Client: The target is a nuclear transport factor 2 family protein: MTAQATDRDAILRVAQDYVEGMLFADESRLRSAFHPQCRIIGHFRGELEWLSLDDFVGALLDAGPALAEGGTPVWDVQALDITGDAASLKVVDDYAEMRFTDYLSLLKIGGRWSIINKLYYLHD

The starting binder is this nanobody: DVQLVESGGGLVQPGGSLRLSCAASGFTSSIFKMGWFRQAPGKEREFIGAIFWKSGSTFYAVSEKGRFTISRDNSKNTLYLQMNSLRPEDTAVYYCAAGDGSSKNMRRARYWGQGTLVTVSS

Predicted structure:
Amino acid sequence: MTAQATDRDAILRVAQDYVEGMLFADESRLRSAFHPQCRIIGHFRGELEWLSLDDFVGALLDAGPALAEGGTPVWDVQALDITGDAASLKVVDDYAEMRFTDYLSLLKIGGRWSIINKLYYLHD
Amino acid sequence: DVQLVESGGGLVQPGGSLRLSCAASGFTSSIFKMGWFRQAPGKEREFIGAIFWKSGSTFYAVSEKGRFTISRDNSKNTLYLQMNSLRPEDTAVYYCAAGDGSSKNMRRARYWGQGTLVTVSS
Repeated sequence: MTAQATDRDAILRVAQDYVEGMLFADESRLRSAFHPQCRIIGHFRGELEWLSLDDFVGALLDAGPALAEGGTPVWDVQALDITGDAASLKVVDDYAEMRFTDYLSLLKIGGRWSIINKLYYLHD
Repeated sequence: DVQLVESGGGLVQPGGSLRLSCAASGFTSSIFKMGWFRQAPGKEREFIGAIFWKSGSTFYAVSEKGRFTISRDNSKNTLYLQMNSLRPEDTAVYYCAAGDGSSKNMRRARYWGQGTLVTVSS
């Protein structure tokens, strides 16, 4: 197994924890996917959003799960580019009848990949 | 310490619109986020949505179908709920809540208003 194939699998597991953590309102999975100092940035219904991880997690927990237990997450990897300990991942995901494109920046710190930035676009 | 007063409730026809206000007074510098709940007769209190007070970022209950919009006016310490395309099932007492960050969720927010009644009926 090559070092890049191992990194690819790890990054995709981090993305799965993010998407499923968000859809099921699972705090521990969300916090396992993101670096504590990350930011979540984009326009939500025309308004600029620039959230800390704590605010992002808190809002998702308040909003409640978007999928019932046993529901099937809808998301797809569009691109993944890995250079050393840095990566850029593009995903399209569905959340609460909304469709997002996420640009995720990841960094490997102490052998562990984490999302250090989420830049998103909310589709019509 | 912080007082919240809702206003703007009343009788409205199906398909109509209504704007609720929540004026905050007292030690308002402690407010971290503010939001709206509602409680229909015989039902549990239901989260609608909230706003992070400083940034103005909004978020909504997953069940919210996009008919309601939350906003605020920092200069007046006032939270708003714009309700459009109202239906009879929107009939409820609407509550304003404010959290100071001591609790993880808005259901356990420190401060609550007394509520304003919205009745959607022909």

Consultant: All structures and binding effects here are predictions from modelled interfaces, not measurements.

Client: Numbering the nanobody sequentially along its chain, what does F59Y in CDR2 do?

Consultant: It comes out ahead of the starting design in the prediction. The binder's F59 rests against A59 and D62 on a target helix. Tyrosine keeps those contacts and adds a hydrogen bond to D62, which plausibly explains the gain: the ring stays, and its hydroxyl suits the acidic neighbour. Elsewhere, binder F32 now meets target D55, while binder F52 loses target A59 and binder Y60 loses target F44 and R45. This mutant becomes the baseline.

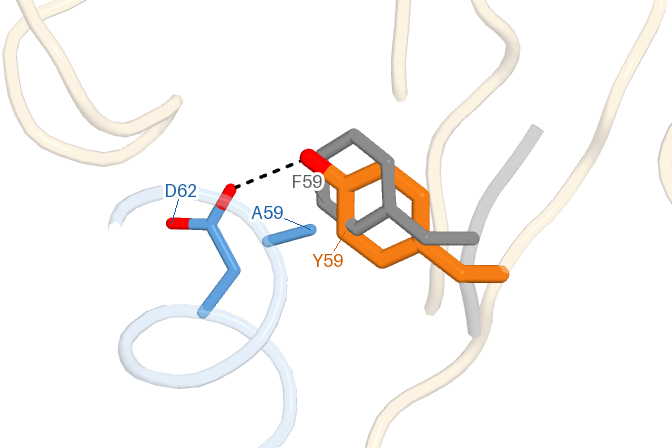
F59Y is shown with the old side chain in gray, the new one in orange, and target A59 and D62 in blue. These views use one predicted model apiece and draw its polar contacts as dashes; only those that persist from model to model count as bonds in the text.

Client: What about S55D+R107Y, in CDR2 and CDR3?

Consultant: Predicted affinity falls sharply. Binder S55 only grazes target E47 and L48, and the aspartate grazes L48 and W50. At binder position 107, arginine and tyrosine alike scarcely reach target D62. The contact between binder F32 and target D55 disappears, but these small changes hardly explain so large a drop. Adding an acid and removing a positive charge near an acidic surface may be the cause, though neither substitution can be blamed separately. The baseline stays.

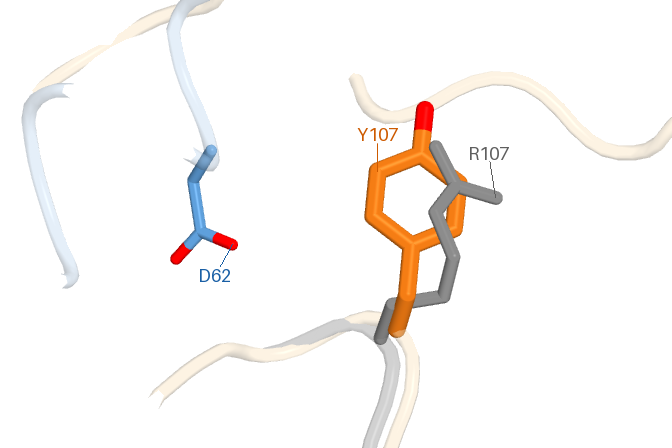
R107Y is shown beside target D62.

Client: How does K104P in CDR3 fare?

Consultant: It is predicted to be tolerated, finishing about level with the baseline. Binder K104 forms a salt bridge with target E27, whereas proline gives that up and sits against target D54. The new contact may offset the loss, or the salt bridge may be worth little, as is common for those exposed to water. The baseline keeps K104.

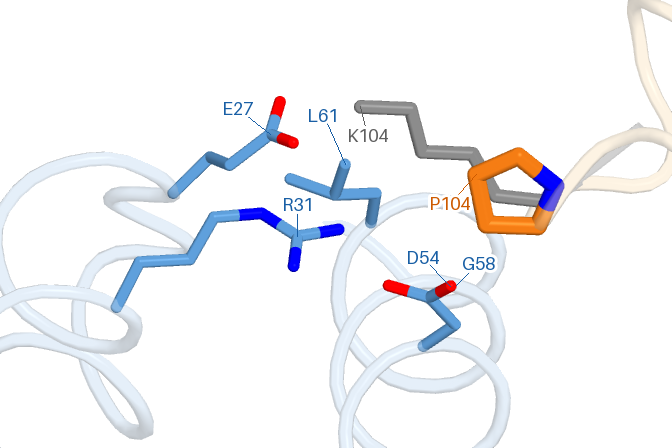
K104P is shown with target E27, R31, D54, G58 and L61.

Client: And histidines in CDR2 and CDR3, Y59H+M106H?

Consultant: That mutant is far less likely to bind, by the model. In the baseline, both binder residues lie against target D62 and hydrogen-bond to it, M106 through its backbone, and Y59 also touches target A59. The mutant cannot be placed reliably on the target, so its contacts are unknown. Disturbing the arrangement around D62 is a reasonable guess, but either substitution or both could be responsible. Neither is kept.

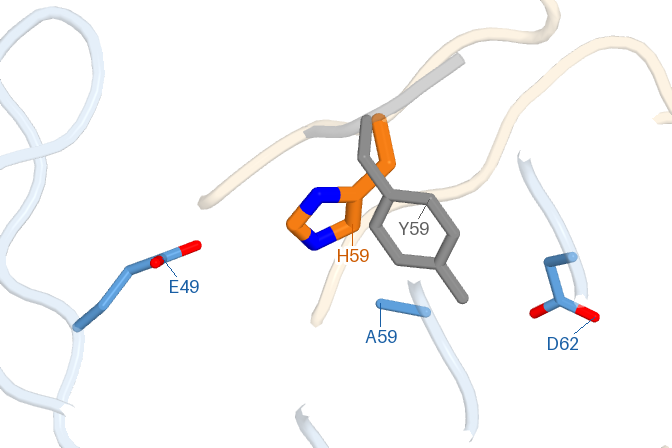
Y59H is laid onto the earlier design's pose, with target E49, A59 and D62.

Client: What happens with Y59E alone?

Consultant: It is predicted to be severely damaging. No dependable binding arrangement emerges to compare with tyrosine's contacts at target A59 and D62. Glutamate removes both the ring and the hydrogen-bond donor, and it would bring a negative charge close to D62, so lost packing and repulsion are both plausible. Y59 stays.

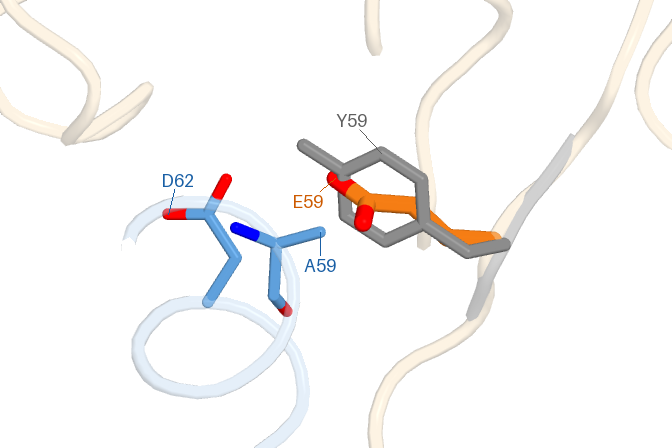
Y59E is superimposed on the earlier design's pose beside target A59 and D62.

Client: What does the CDR3 pair K104P+N105L give?

Consultant: The modelled interface improves. Binder P104 trades the lysine's salt bridge with target E27 for contact with target D54 and G58. Binder N105 only skims target G58, L61 and D62, whereas leucine settles against G58 and L61. Since K104P alone is neutral, the gain probably comes from the leucine, at least alongside proline. A nonpolar side chain suits this spot, where glycine leaves the helix surface open and L61 offers a hydrophobic partner. Both substitutions join F59Y in the baseline.

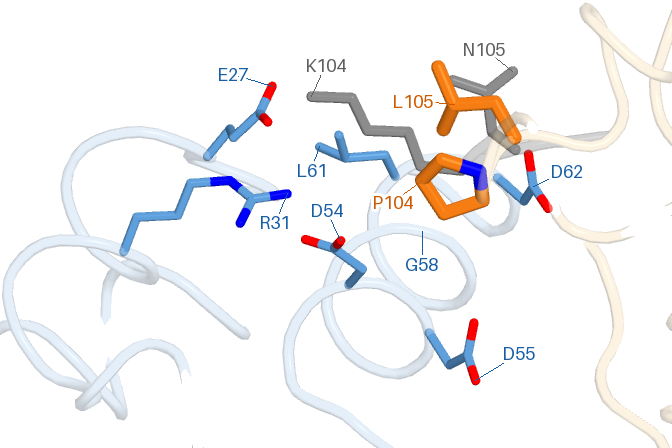
K104P+N105L is shown with target E27, R31, D54, D55, G58, L61 and D62.

Client: Back in CDR2, what about F52K?

Consultant: It comes out behind in the prediction. Binder F52 lies across target L51, on a strand, and D55, on the helix. Lysine retains only L51 and forms no salt bridge with D55, despite the opposite charges. A broad ring seems to span this patch better than a flexible charged chain, and the baseline keeps F52.

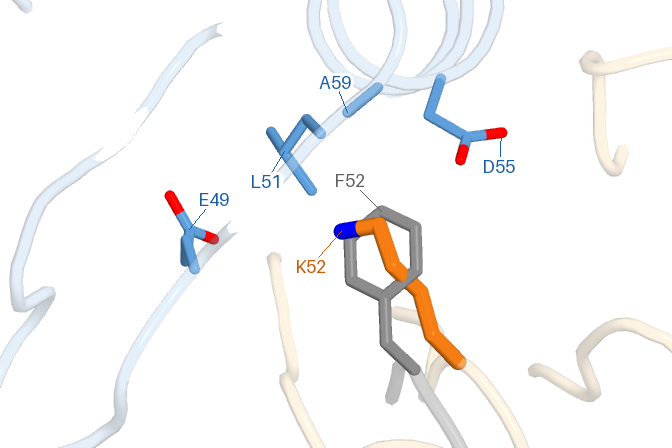
F52K is shown with target E49, L51, D55 and A59.

Client: Suppose the proline becomes alanine, P104A?

Consultant: Predicted affinity is essentially unchanged. Proline rests on target D54 and G58, while alanine only brushes D54, D55, G58 and D62. That suggests neither proline's packing nor its rigid backbone contributes much. With nothing gained, P104 remains.

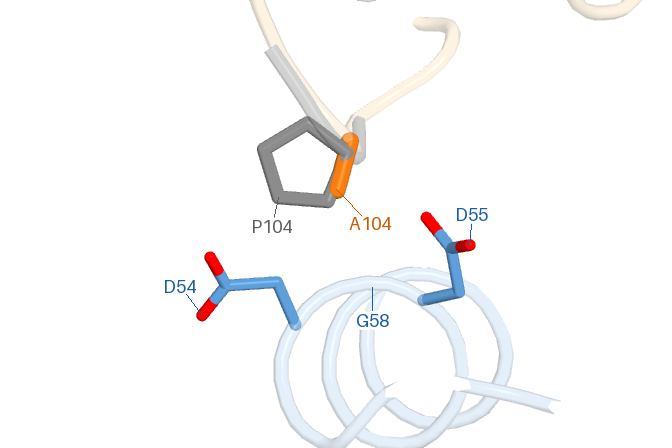
P104A is shown near target D54, D55 and G58.

Client: And L105V next door?

Consultant: The mutant is about as likely to bind as the baseline, by the model. Valine reaches the same target residues as leucine, G58 and L61, so the shorter hydrophobic side chain appears sufficient to cover the patch. The baseline retains L105.

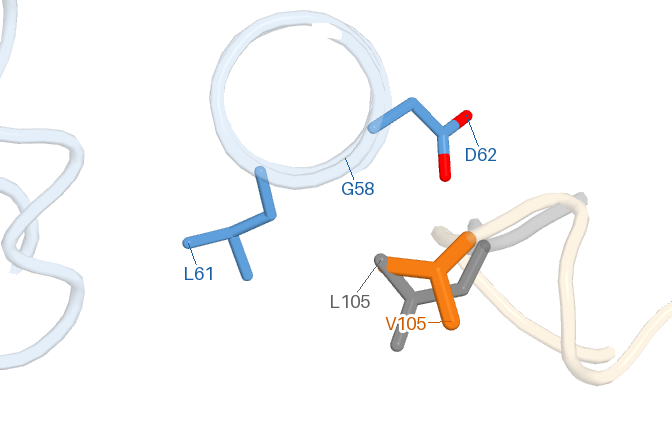
L105V is shown against target G58, L61 and D62.

Client: What does P104T do?

Consultant: The modelled interface holds steady. Threonine keeps proline's contact with target D54 and loses the one with G58. A branched polar residue evidently fits here too, but it is not carried forward.

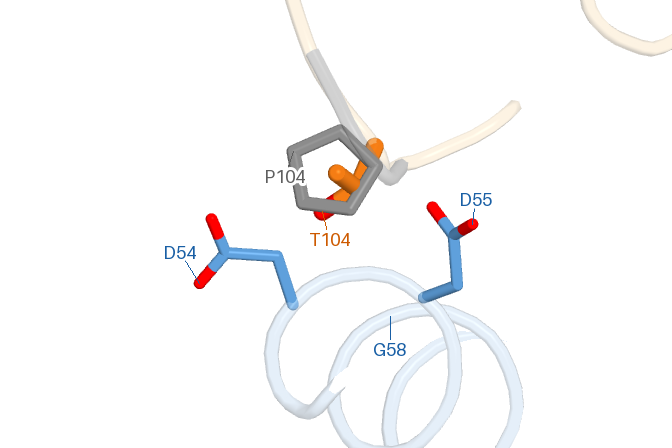
P104T is shown alongside target D54, D55 and G58.

Client: How about P104S?

Consultant: It comes out level in the prediction. Serine also leaves target G58 and stays against D54, adding a hydrogen bond to that residue's backbone. A new hydrogen bond need not pay off, perhaps because both partners must give up bonds to water to form it. The baseline still has P104.

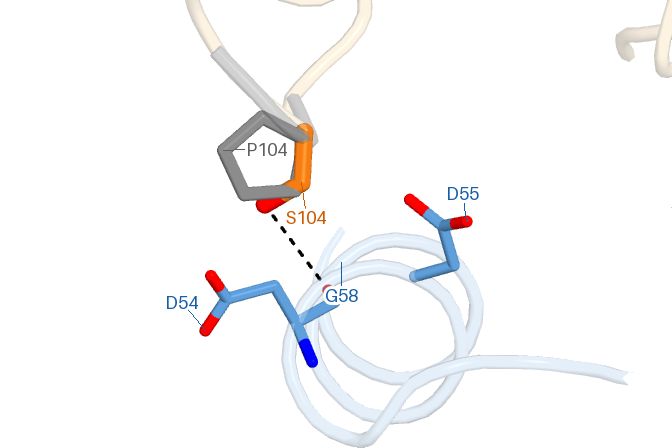
P104S is shown with target D54, D55 and G58.

Client: What is the result of G56A+Y59D in CDR2?

Consultant: Predicted affinity drops steeply. In the baseline, binder G56 has only a glancing contact with target E47, while Y59 engages target A59 and D62. The mutant has no trustworthy placement. Aspartate could fail for the reasons suggested for Y59E, although a cost from replacing the flexible glycine cannot be excluded. Both substitutions are set aside.

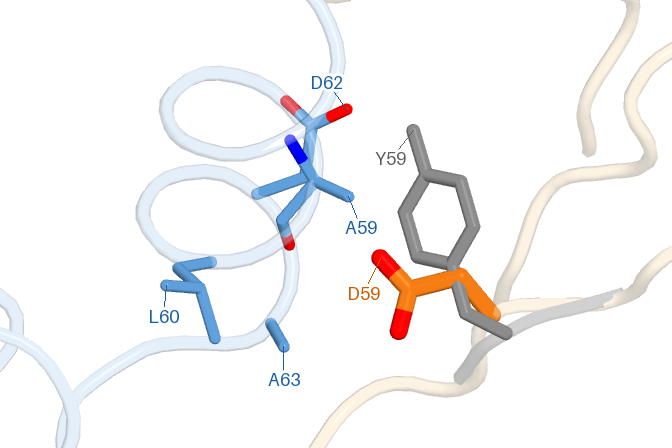
Y59D is laid onto the earlier design's pose, with target A59, L60, D62 and A63.

Client: And a positive charge at that position, Y59K?

Consultant: This mutant lands far behind in the prediction. Lysine could in principle pair with target D62, but the model finds no convincing way to seat the binder. Since glutamate and lysine each fare badly alone, repulsion cannot be the whole explanation. The likelier common cause is losing the aromatic ring against target A59 and D62. Y59 is retained.

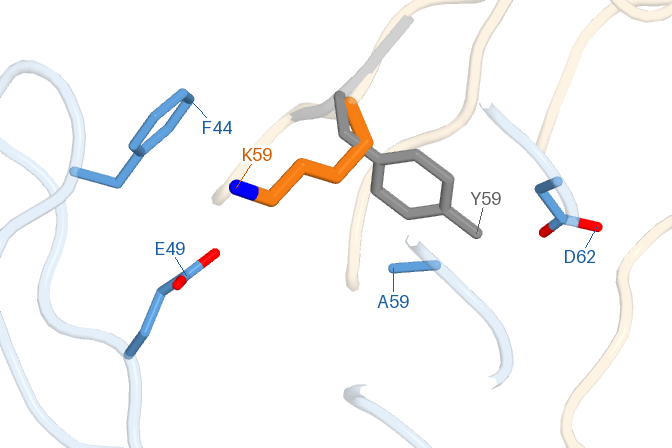
Y59K is overlaid on the earlier design's pose near target F44, E49, A59 and D62.

Client: What about S57N, also in CDR2?

Consultant: It is predicted to be advantageous. Binder S57 touches target E49 and hydrogen-bonds to it. Asparagine still lies against E49, but its hydrogen bond goes to the backbone of target L48. The longer amide may benefit from reaching a strand backbone, which is generally a less mobile partner than a glutamate side chain. S57N enters the baseline.

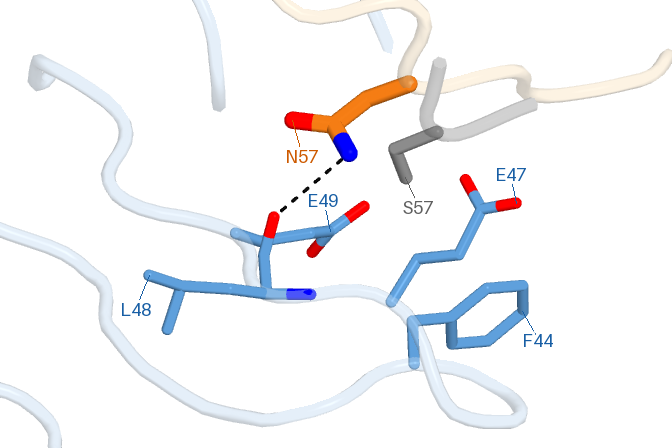
S57N is shown with target F44, E47, L48 and E49.

Client: How does F52L compare?

Consultant: The modelled interface deteriorates greatly. Binder F52 covers target L51 and D55, but the mutant docks differently, with the leucine against G64 and P65 in a target loop. Because the whole binder moves, a local explanation is uncertain. Taken with F52K, it suggests that the flat ring matters and hydrophobicity alone is insufficient. F52 stays.

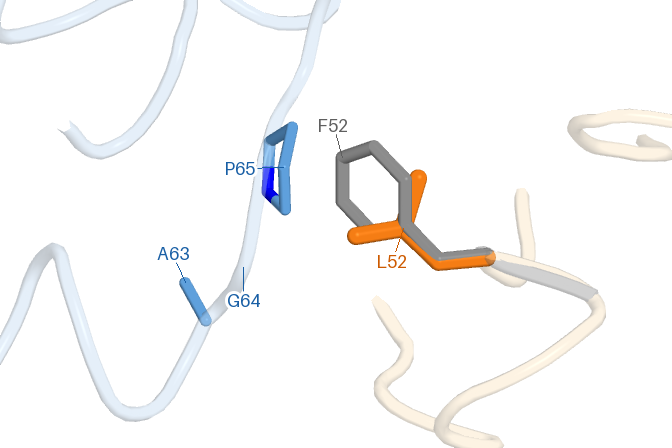
F52L is shown with the old binder laid onto the new pose, beside target A63, G64 and P65.

Client: Which design is best overall?

Consultant: The one carrying S57N+F59Y+K104P+N105L comes out far ahead of the start in the prediction, and its interface is modelled with confidence. Its sequence is: DVQLVESGGGLVQPGGSLRLSCAASGFTSSIFKMGWFRQAPGKEREFIGAIFWKSGNTYYAVSEKGRFTISRDNSKNTLYLQMNSLRPEDTAVYYCAAGDGSSPLMRRARYWGQGTLVTVSS

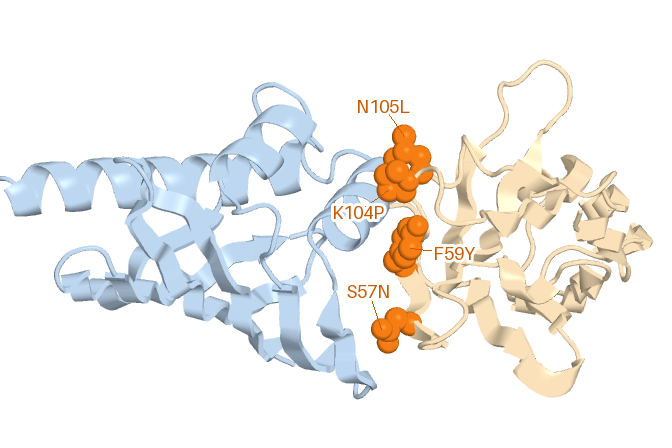
The final complex is shown with the target in pale blue, the binder in pale orange, and side chains that differ from the start as orange spheres.

Client: So what does this target want from a binder?

Consultant: The predictions favor a binder that covers the helix from target D54 to A63 and surrounds D62. That aspartate takes a salt bridge from binder K33, packing from F47, and hydrogen bonds from Y59 and the M106 backbone. Nearby, binder V62 makes a backbone hydrogen bond with target A63, and binder F32 rests on target D55. Apart from Y59, these roles are read from contacts, with no single substitution to test them.

On the binder, the predictions favor aromatic rings at 52 and 59, with tyrosine preferred to phenylalanine at 59. They also favor asparagine at 57, reaching the backbone of target L48, and leucine or valine at 105, against target L61. Binder position 104 is permissive, with proline, alanine, threonine and serine faring alike.

They argue against a charge of either sign at binder position 59, lysine or leucine at 52, and the pairs S55D+R107Y, Y59H+M106H and G56A+Y59D. Although this face of the target is acidic, trading either CDR2 ring for a positive charge is predicted to weaken binding.